The starting design was a 64-residue, three-helix minibinder that lay against a largely loop-built surface of YecD, an isochorismatase family protein from Pseudomonadota. All structures and changes in binding described here were a computational model's predictions, and none was observed in an experiment.

Target sequence: MSSALLIIDMQVGLFNGPDQPHDGERILANIQQLIRRAREREIPIFAVRHTGPQGSPIEVGSAFWQLLPALELNPGTDILFDKRKPNAFHGTALAEQLRAGGIDELHIVGMKTQYCIDSTCRAAADLGFKPVLVADAHTCMDTPALPARAIIEHHNATLNGAFAKVSNAADVIF

Starting binder sequence: SLDDMFDALRERYSSADEVSREFFAGFENVYNRVKRDKDDDDADEEEEELRWLLTFFGNGELLQ

Predicted structure:
């Protein structure tokens, strides 16, 4: 079994934009720790940026589109790519690259819980990968219907078993 | 509607901090282009993408 880490949409515009993600400092710290551990074990790191149309705040190259500098991701050592849909597999080379690398276990972190995290976990399972959702390494914002904490807890419970293995960051083994 | 979403967006962020104003001003640029170019097949797809992005970044609040 070969593993990879997939970091979804940890961009300036989502994390430091007009709204603050729930528990953002702790989630960021957990992701940073996972990145460090992945590097120690030489686990490939994939990072995706959600890209919007030209002129939008998250157009390619904009300040808001950039990955958070605190993650210290770079194209020389990491696999950086862009997407236009919630599902990180849609219209991207992700599945092809994972298969070419013999990767079947995919640890998923980032944001937003009910959008790109949810969609990507389900897609990974349908494509025959073994997604591991890191329960305390994804987040979102409050909505009118539900507070962010409830959304996060609901998705950890709903996705576990049916689509993904849900594990805390401390229990992840690469 | 898209017009309603932009009216809500403009009102919500008209007095917000500089980061928030700059962030949402970018959506207005796309909105104006989509309305101007509405007979192009790419414009229909871009309008659909814009609606989703407004929902996504608005956290469901733009249409109250």
């Amino acid at each position: 079994m070969s593993s990879a880490l997939l970091i979804i949409d940890m961009q300036v515009g989502l994390f430091n934009g007009p709204d603050q993600p729930h528990d953002g400092e702790r989630i960021l710290a957990n992701i940073q720790q996972l990145i460090r551990r992945a590097r120690e074990r030489e686990i490939p790191i994939f990072a995706v940026r959600h890209t919007g149309p030209q002129g939008s705040p998250i157009e390619v190259g904009s300040a808001f589109w950039q990955l958070l500098p605190a993650l210290e991701l770079n194209p020389g050592t990491d696999i950086l790519f862009d997407k236009r849909k919630p599902n990180a597999f849609h219209g991207t080379a992700l599945a092809e690259q994972l298969r070419a690398g013999g990767i079947d276990e995919l640890h998923i972190v980032g944001m937003k819980t009910q959008y790109c995290i949810d969609s990507t976990c389900r897609a990974a399972a349908d494509l025959g990968f073994k997604p591991v959702l890191v329960a305390d390494a994804h987040t979102c914002m409050d909505t009118p219907a539900l507070p962010a904490r409830a959304i996060i807890e609901h998705h950890n419970a709903t996705l576990n078993g049916a689509f993904a293995k849900v594990s805390n960051a401390a229990d992840v083994i690469f | 509607s898209l017009d309603d979403m932009f009216d809500a967006l403009r009102e919500r962020y008209s007095s917000a901090d500089e980061v928030s104003r700059e962030f949402f001003a970018g959506f207005e640029n796309v909105y104006n282009r989509v309305k101007r170019d509405k007979d192009d097949d790419d414009a229909d797809e871009e309008e659909e993408e814009l609606r989703w992005l407004l929902t996504f970044f608005g956290n469901g609040e733009l249409l109250q």

The binder's second helix set Phe23, Phe27 and Val30 against a patch formed by the target's Pro18, Phe64 and the loop from Pro53 to Pro57. Its third helix placed Trp52, Phe56 and Phe57 among the target's Leu14, His50, Ile58, Pro86 and Tyr115. Salt bridges joined binder Arg12 to target Asp19, and binder Glu49 to target Arg84. A script chose the edits, and each candidate was compared with its parent, the best design up to that point.

The first candidate was E22D+F23Y, in the second helix. Glu22 had only grazed the target's Phe64, while Phe23 lay against Gly13, Pro18, Pro57 and Phe64. The pair scored below the parent. Asp22 rested on target Phe64, and Tyr23 hydrogen-bonded to the Gly13 backbone but left Pro57. The new bond may not have repaid the lost nonpolar contact, although either edit could have been responsible.

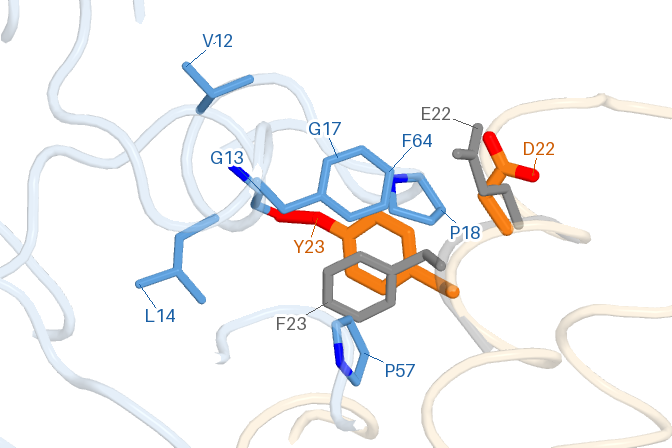
E22D+F23Y near target Gly13, Pro18, Pro57 and Phe64, with old side chains gray, new ones orange and target residues blue. The close-ups each come from a single predicted structure, whose polar contacts are dashed; only those that persist from model to model count as bonds in the text.

G26M added a side chain to the second helix where glycine had merely brushed the target's Gly55, Ser56 and Pro57. The modelled interaction got stronger, and the edit was kept. Met26 reached target Ser56, Pro57 and Phe64, though binder Val30 slipped off Pro53. The flexible, nonpolar chain probably filled vacant space, and methionine also favors a helix more than glycine does.

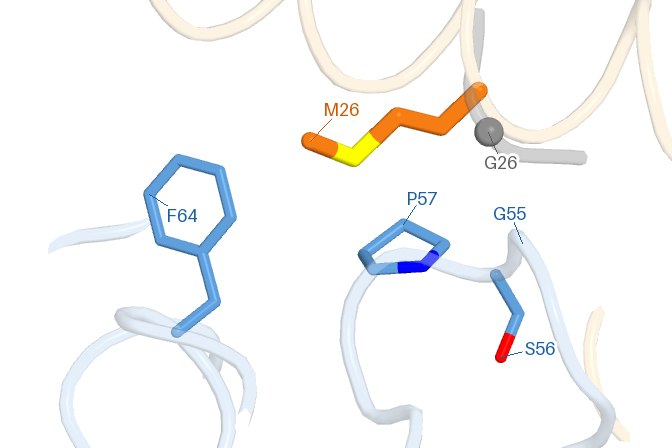
G26M beside target Gly55, Ser56, Pro57 and Phe64.

W52F+F56L made two third-helix residues smaller. Trp52 had touched the target's His50, Pro86 and Tyr115, with a hydrogen bond to His50, and Phe56 had touched Leu14, Lys112, Tyr115 and Cys116. This candidate was superior by the score and became the parent. Phe52 gave up the hydrogen bond but took over the contact with target Cys116, while Leu56 retained the other partners and a backbone hydrogen bond to Lys112. Binder Glu46, Glu49 and Phe57 gained contacts too, suggesting that the smaller pair let the helix seat more snugly.

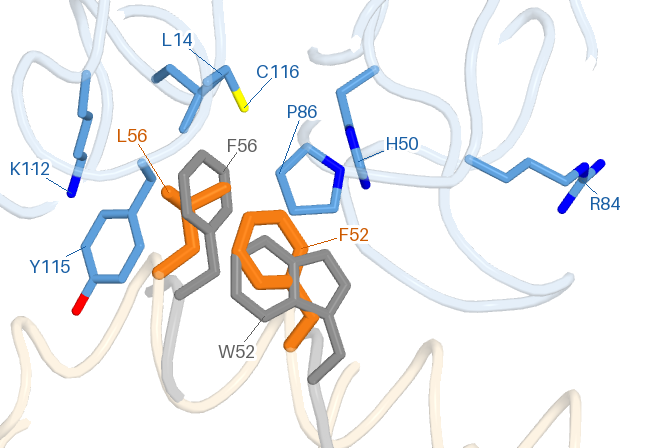
W52F+F56L among target Leu14, His50, Pro86, Lys112, Tyr115 and Cys116.

In F27G+L63I, one edit removed a ring that rested on the target's Pro57, and the other altered a tail residue with no lasting target contact. By the model, the result was far less likely to bind. Gly27 hardly reached Pro57, Ile63 found no partner, and binder Glu22, Glu46 and Leu56 each lost a contact. Losing the ring and putting glycine in a helix was the likelier cause.

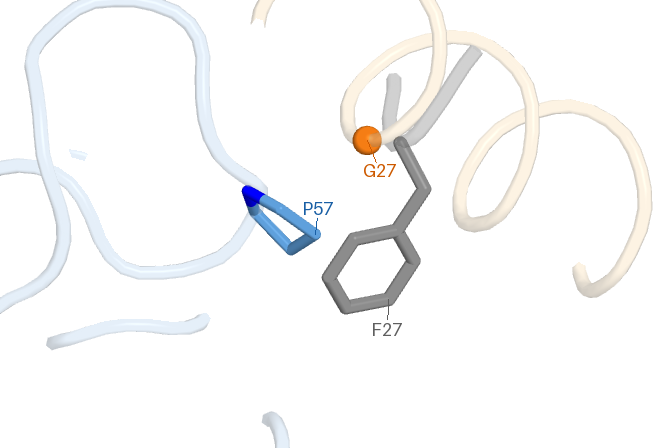
F27G next to target Pro57.

Next came E49W+L53I, in the third helix. Glu49 had formed a salt bridge with the target's Arg84, and Leu53 had nestled against Pro53 and Ile58. The candidate fell far below the parent in score, and the model could not place the binder with confidence. Tryptophan cannot form that salt bridge, and isoleucine branches close to the backbone, so either may have spoiled the fit.

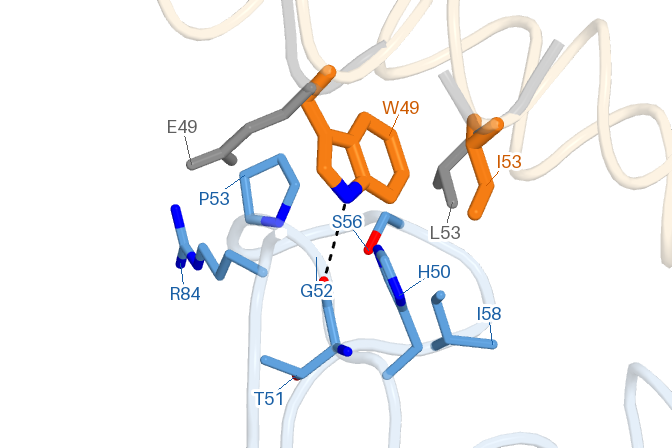
E49W+L53I near target Pro53, Ile58 and Arg84.

R12Y+S20I replaced the arginine paired with the target's Asp19 and a serine at the fringe of Pro18. The modelled interaction became much weaker. Neither new residue held a steady target contact, and binder Phe23 came away from Gly13. The missing salt bridge was a plausible cause, though it was not tested alone.

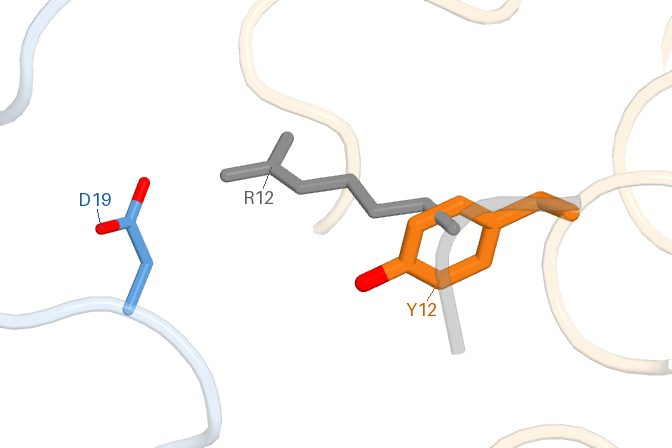
R12Y beside target Asp19.

F52N+L56I returned to the third helix, where Phe52 met the target's His50, Pro86, Tyr115 and Cys116, and Leu56 met Leu14, Lys112 and Tyr115. It proved greatly inferior by the score, with no reliable binding arrangement. Small, polar asparagine probably could not cover the surface that either aromatic residue had covered, and isoleucine's branching may have added strain.

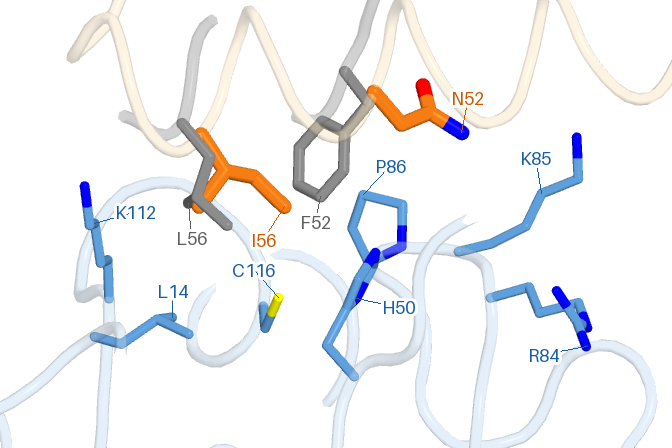
F52N+L56I among target Leu14, His50, Pro86, Lys112 and Cys116.

The single edit V30Q changed a second-helix valine that sat on the target's Pro53, Gly55 and Ser56. It scored far below the parent. Gln30 touched only Ser56, and binder Phe23, Glu46 and Glu49 lost contacts elsewhere. This close approach to the target loop seemed to suit a compact nonpolar side chain better than a long polar one.

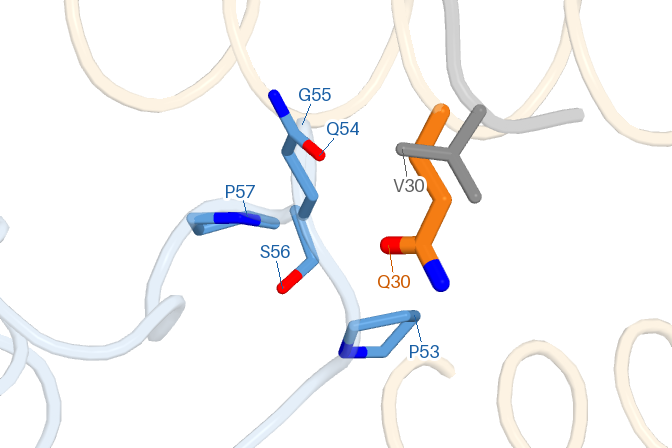
V30Q against the target loop from Pro53 to Pro57.

F23L+G60A altered the ring lying on the target's Gly13, Pro18, Pro57 and Phe64, along with a tail glycine that skimmed Tyr115 and Pro144. The model judged it less likely to bind. Leu23 lost target Gly13, Ala60 only grazed Thr143, and binder Asn59 lost its hydrogen bond to Lys112. Like tyrosine earlier, leucine covered only part of phenylalanine's patch, but a disturbed tail could also explain the decline.

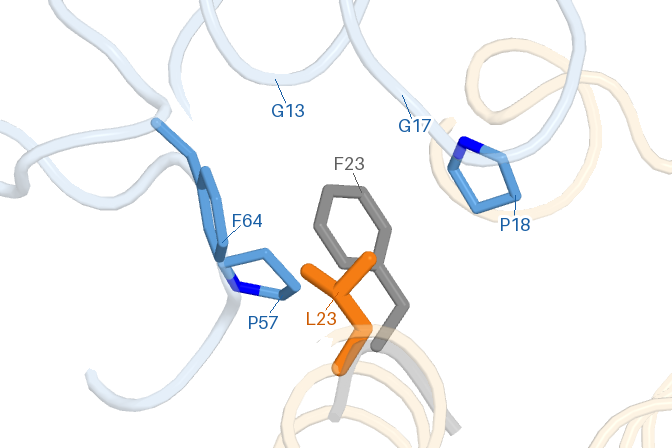
F23L near target Gly13, Pro18, Pro57 and Phe64.

E48A truncated a third-helix glutamate that formed a salt bridge with the target's Lys85. The score was essentially unchanged, and the parent stayed. Ala48 had no steady target contact, so the bridge apparently added little, as is common for charge pairs exposed to water.

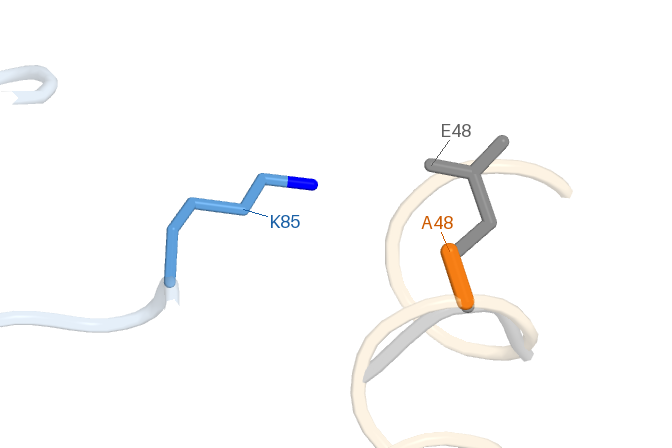
E48A beside target Lys85.

In M26L+E46R, the outgoing methionine had spanned the target's Ser56, Pro57 and Phe64, and the glutamate had leaned on Pro53. The modelled interaction weakened. Leu26 reached only Pro57, while Arg46 brought positive charge close to target Arg84. Shorter reach and repulsion may both have contributed.

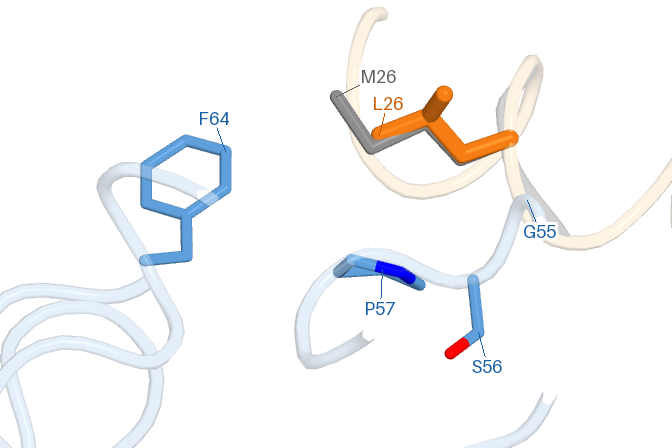
M26L near target Ser56, Pro57 and Phe64.

M26F+L53A exchanged the same methionine for a ring and shortened the leucine resting on the target's Pro53 and Ile58. This candidate was far less likely to bind, by the model, which found no convincing placement for it. The rigid ring may have crowded the site, or alanine may have left a cavity.

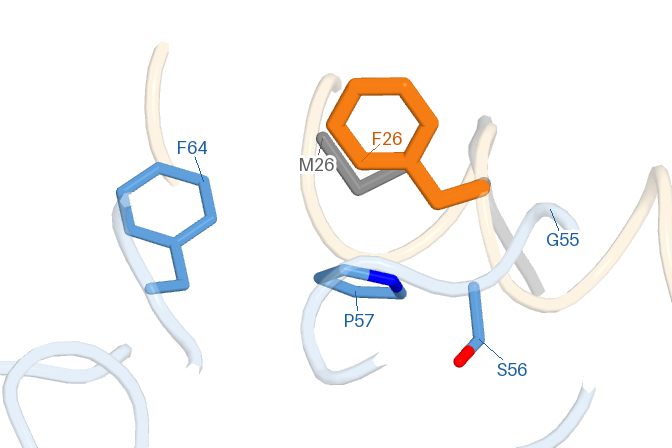
M26F near target Ser56, Pro57 and Phe64.

M26A+N59D trimmed Met26 and charged the tail asparagine that hydrogen-bonded to the target's Asp19 and Lys112. It was inferior by the score. Ala26 kept target Ser56 and Pro57 but lost Phe64. Asp59 formed a salt bridge with Lys112 and touched Thr143, yet sat near the negative Asp19. Neutral asparagine may be better suited to lying between opposite charges, although the methionine's removal confounded the comparison.

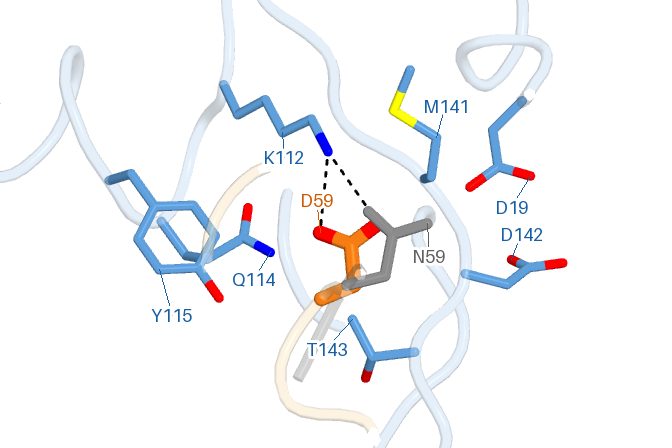
N59D near target Asp19, Lys112 and Thr143.

F23L+M26E changed two second-helix residues that shared the target's Pro57 and Phe64. The modelled interaction got far weaker. Leu23 again missed target Gly13, and Glu26 touched only Pro57. The drop exceeded that of the earlier pair containing F23L, hinting that a charge was costly on this nonpolar patch.

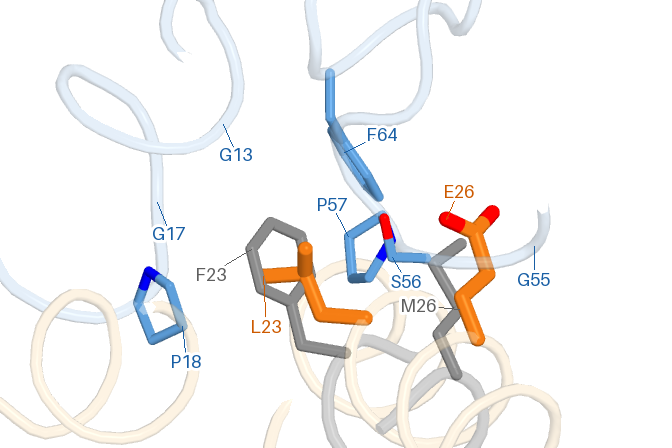
F23L+M26E near target Gly13, Pro18, Pro57 and Phe64.

E48D+F57W shortened the partner of the target's Lys85 and enlarged a ring that touched Gly13, Leu14 and Ile58. It scored below the parent. Asp48 scarcely reached Lys85, whereas Trp57 kept the old contacts, added Pro18 and hydrogen-bonded to the Gly13 backbone. Since E48A had shown the bridge to be dispensable, tryptophan was the likelier cause, though its contacts did not reveal why.

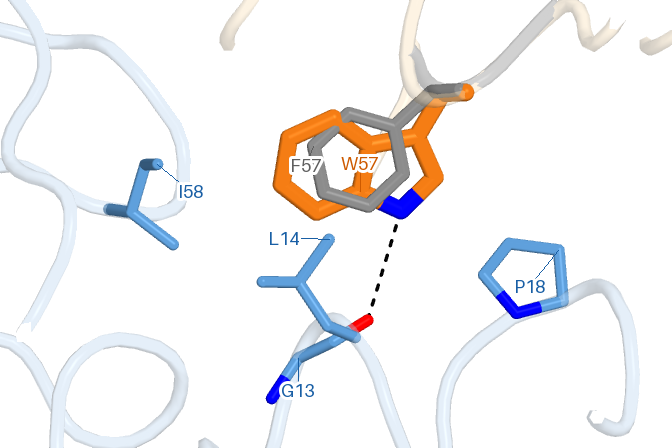
F57W among target Gly13, Leu14, Pro18 and Ile58.

V19I+L62E extended a second-helix valine lying on the target's Gly17 and Pro18, and charged a tail leucine with no stable target contact. By the model, this candidate was more likely to bind, and both edits were kept. Ile19 touched target Gly17 and Phe64, while Glu62 remained free. The added reach to Phe64 may have helped, as may replacing a seemingly exposed nonpolar residue.

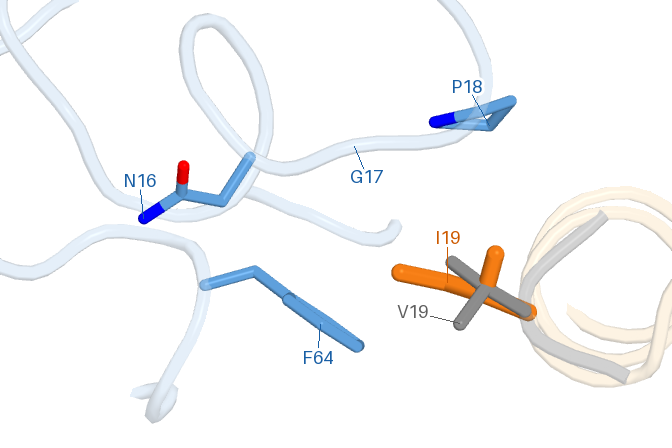
V19I near target Gly17, Pro18 and Phe64.

That candidate was the best overall, carrying V19I+G26M+W52F+F56L+L62E. It scored far above the starting design, with a confidently predicted interface.

Final binder sequence: SLDDMFDALRERYSSADEISREFFAMFENVYNRVKRDKDDDDADEEEEELRFLLTLFGNGEELQ

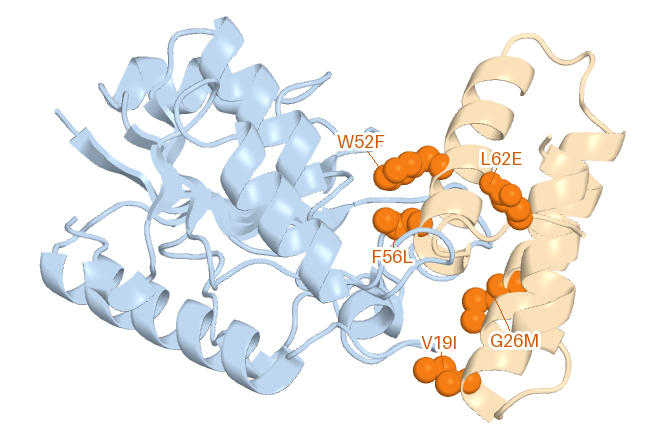
The whole final complex, with the target pale blue, the binder pale orange and side chains that differ from the start as orange spheres.

The predictions favored close nonpolar coverage of two target patches. Around the target's Pro57 and Phe64, the preferred binder residues were Ile19, Phe23, a flexible Met26 and Phe27, with a compact Val30 against the adjoining loop. Across the target's Leu14, His50, Ile58 and Tyr115, they were Phe52, Leu53, Leu56 and Phe57, where greater bulk was not reliably better. Only Met26 and Val30 among these were tested singly, so the other preferences are less certain.

At the rim, the model favored keeping binder Arg12 opposite target Asp19, Glu49 opposite Arg84, and a neutral Asn59 between Asp19 and Lys112, again on the evidence of paired edits. Binder Glu48 was optional. The changes to avoid, by these predictions, were polar or charged side chains on the nonpolar patches, stripping away side chains that covered the target's prolines, and placing like charges near its Asp19 or Arg84.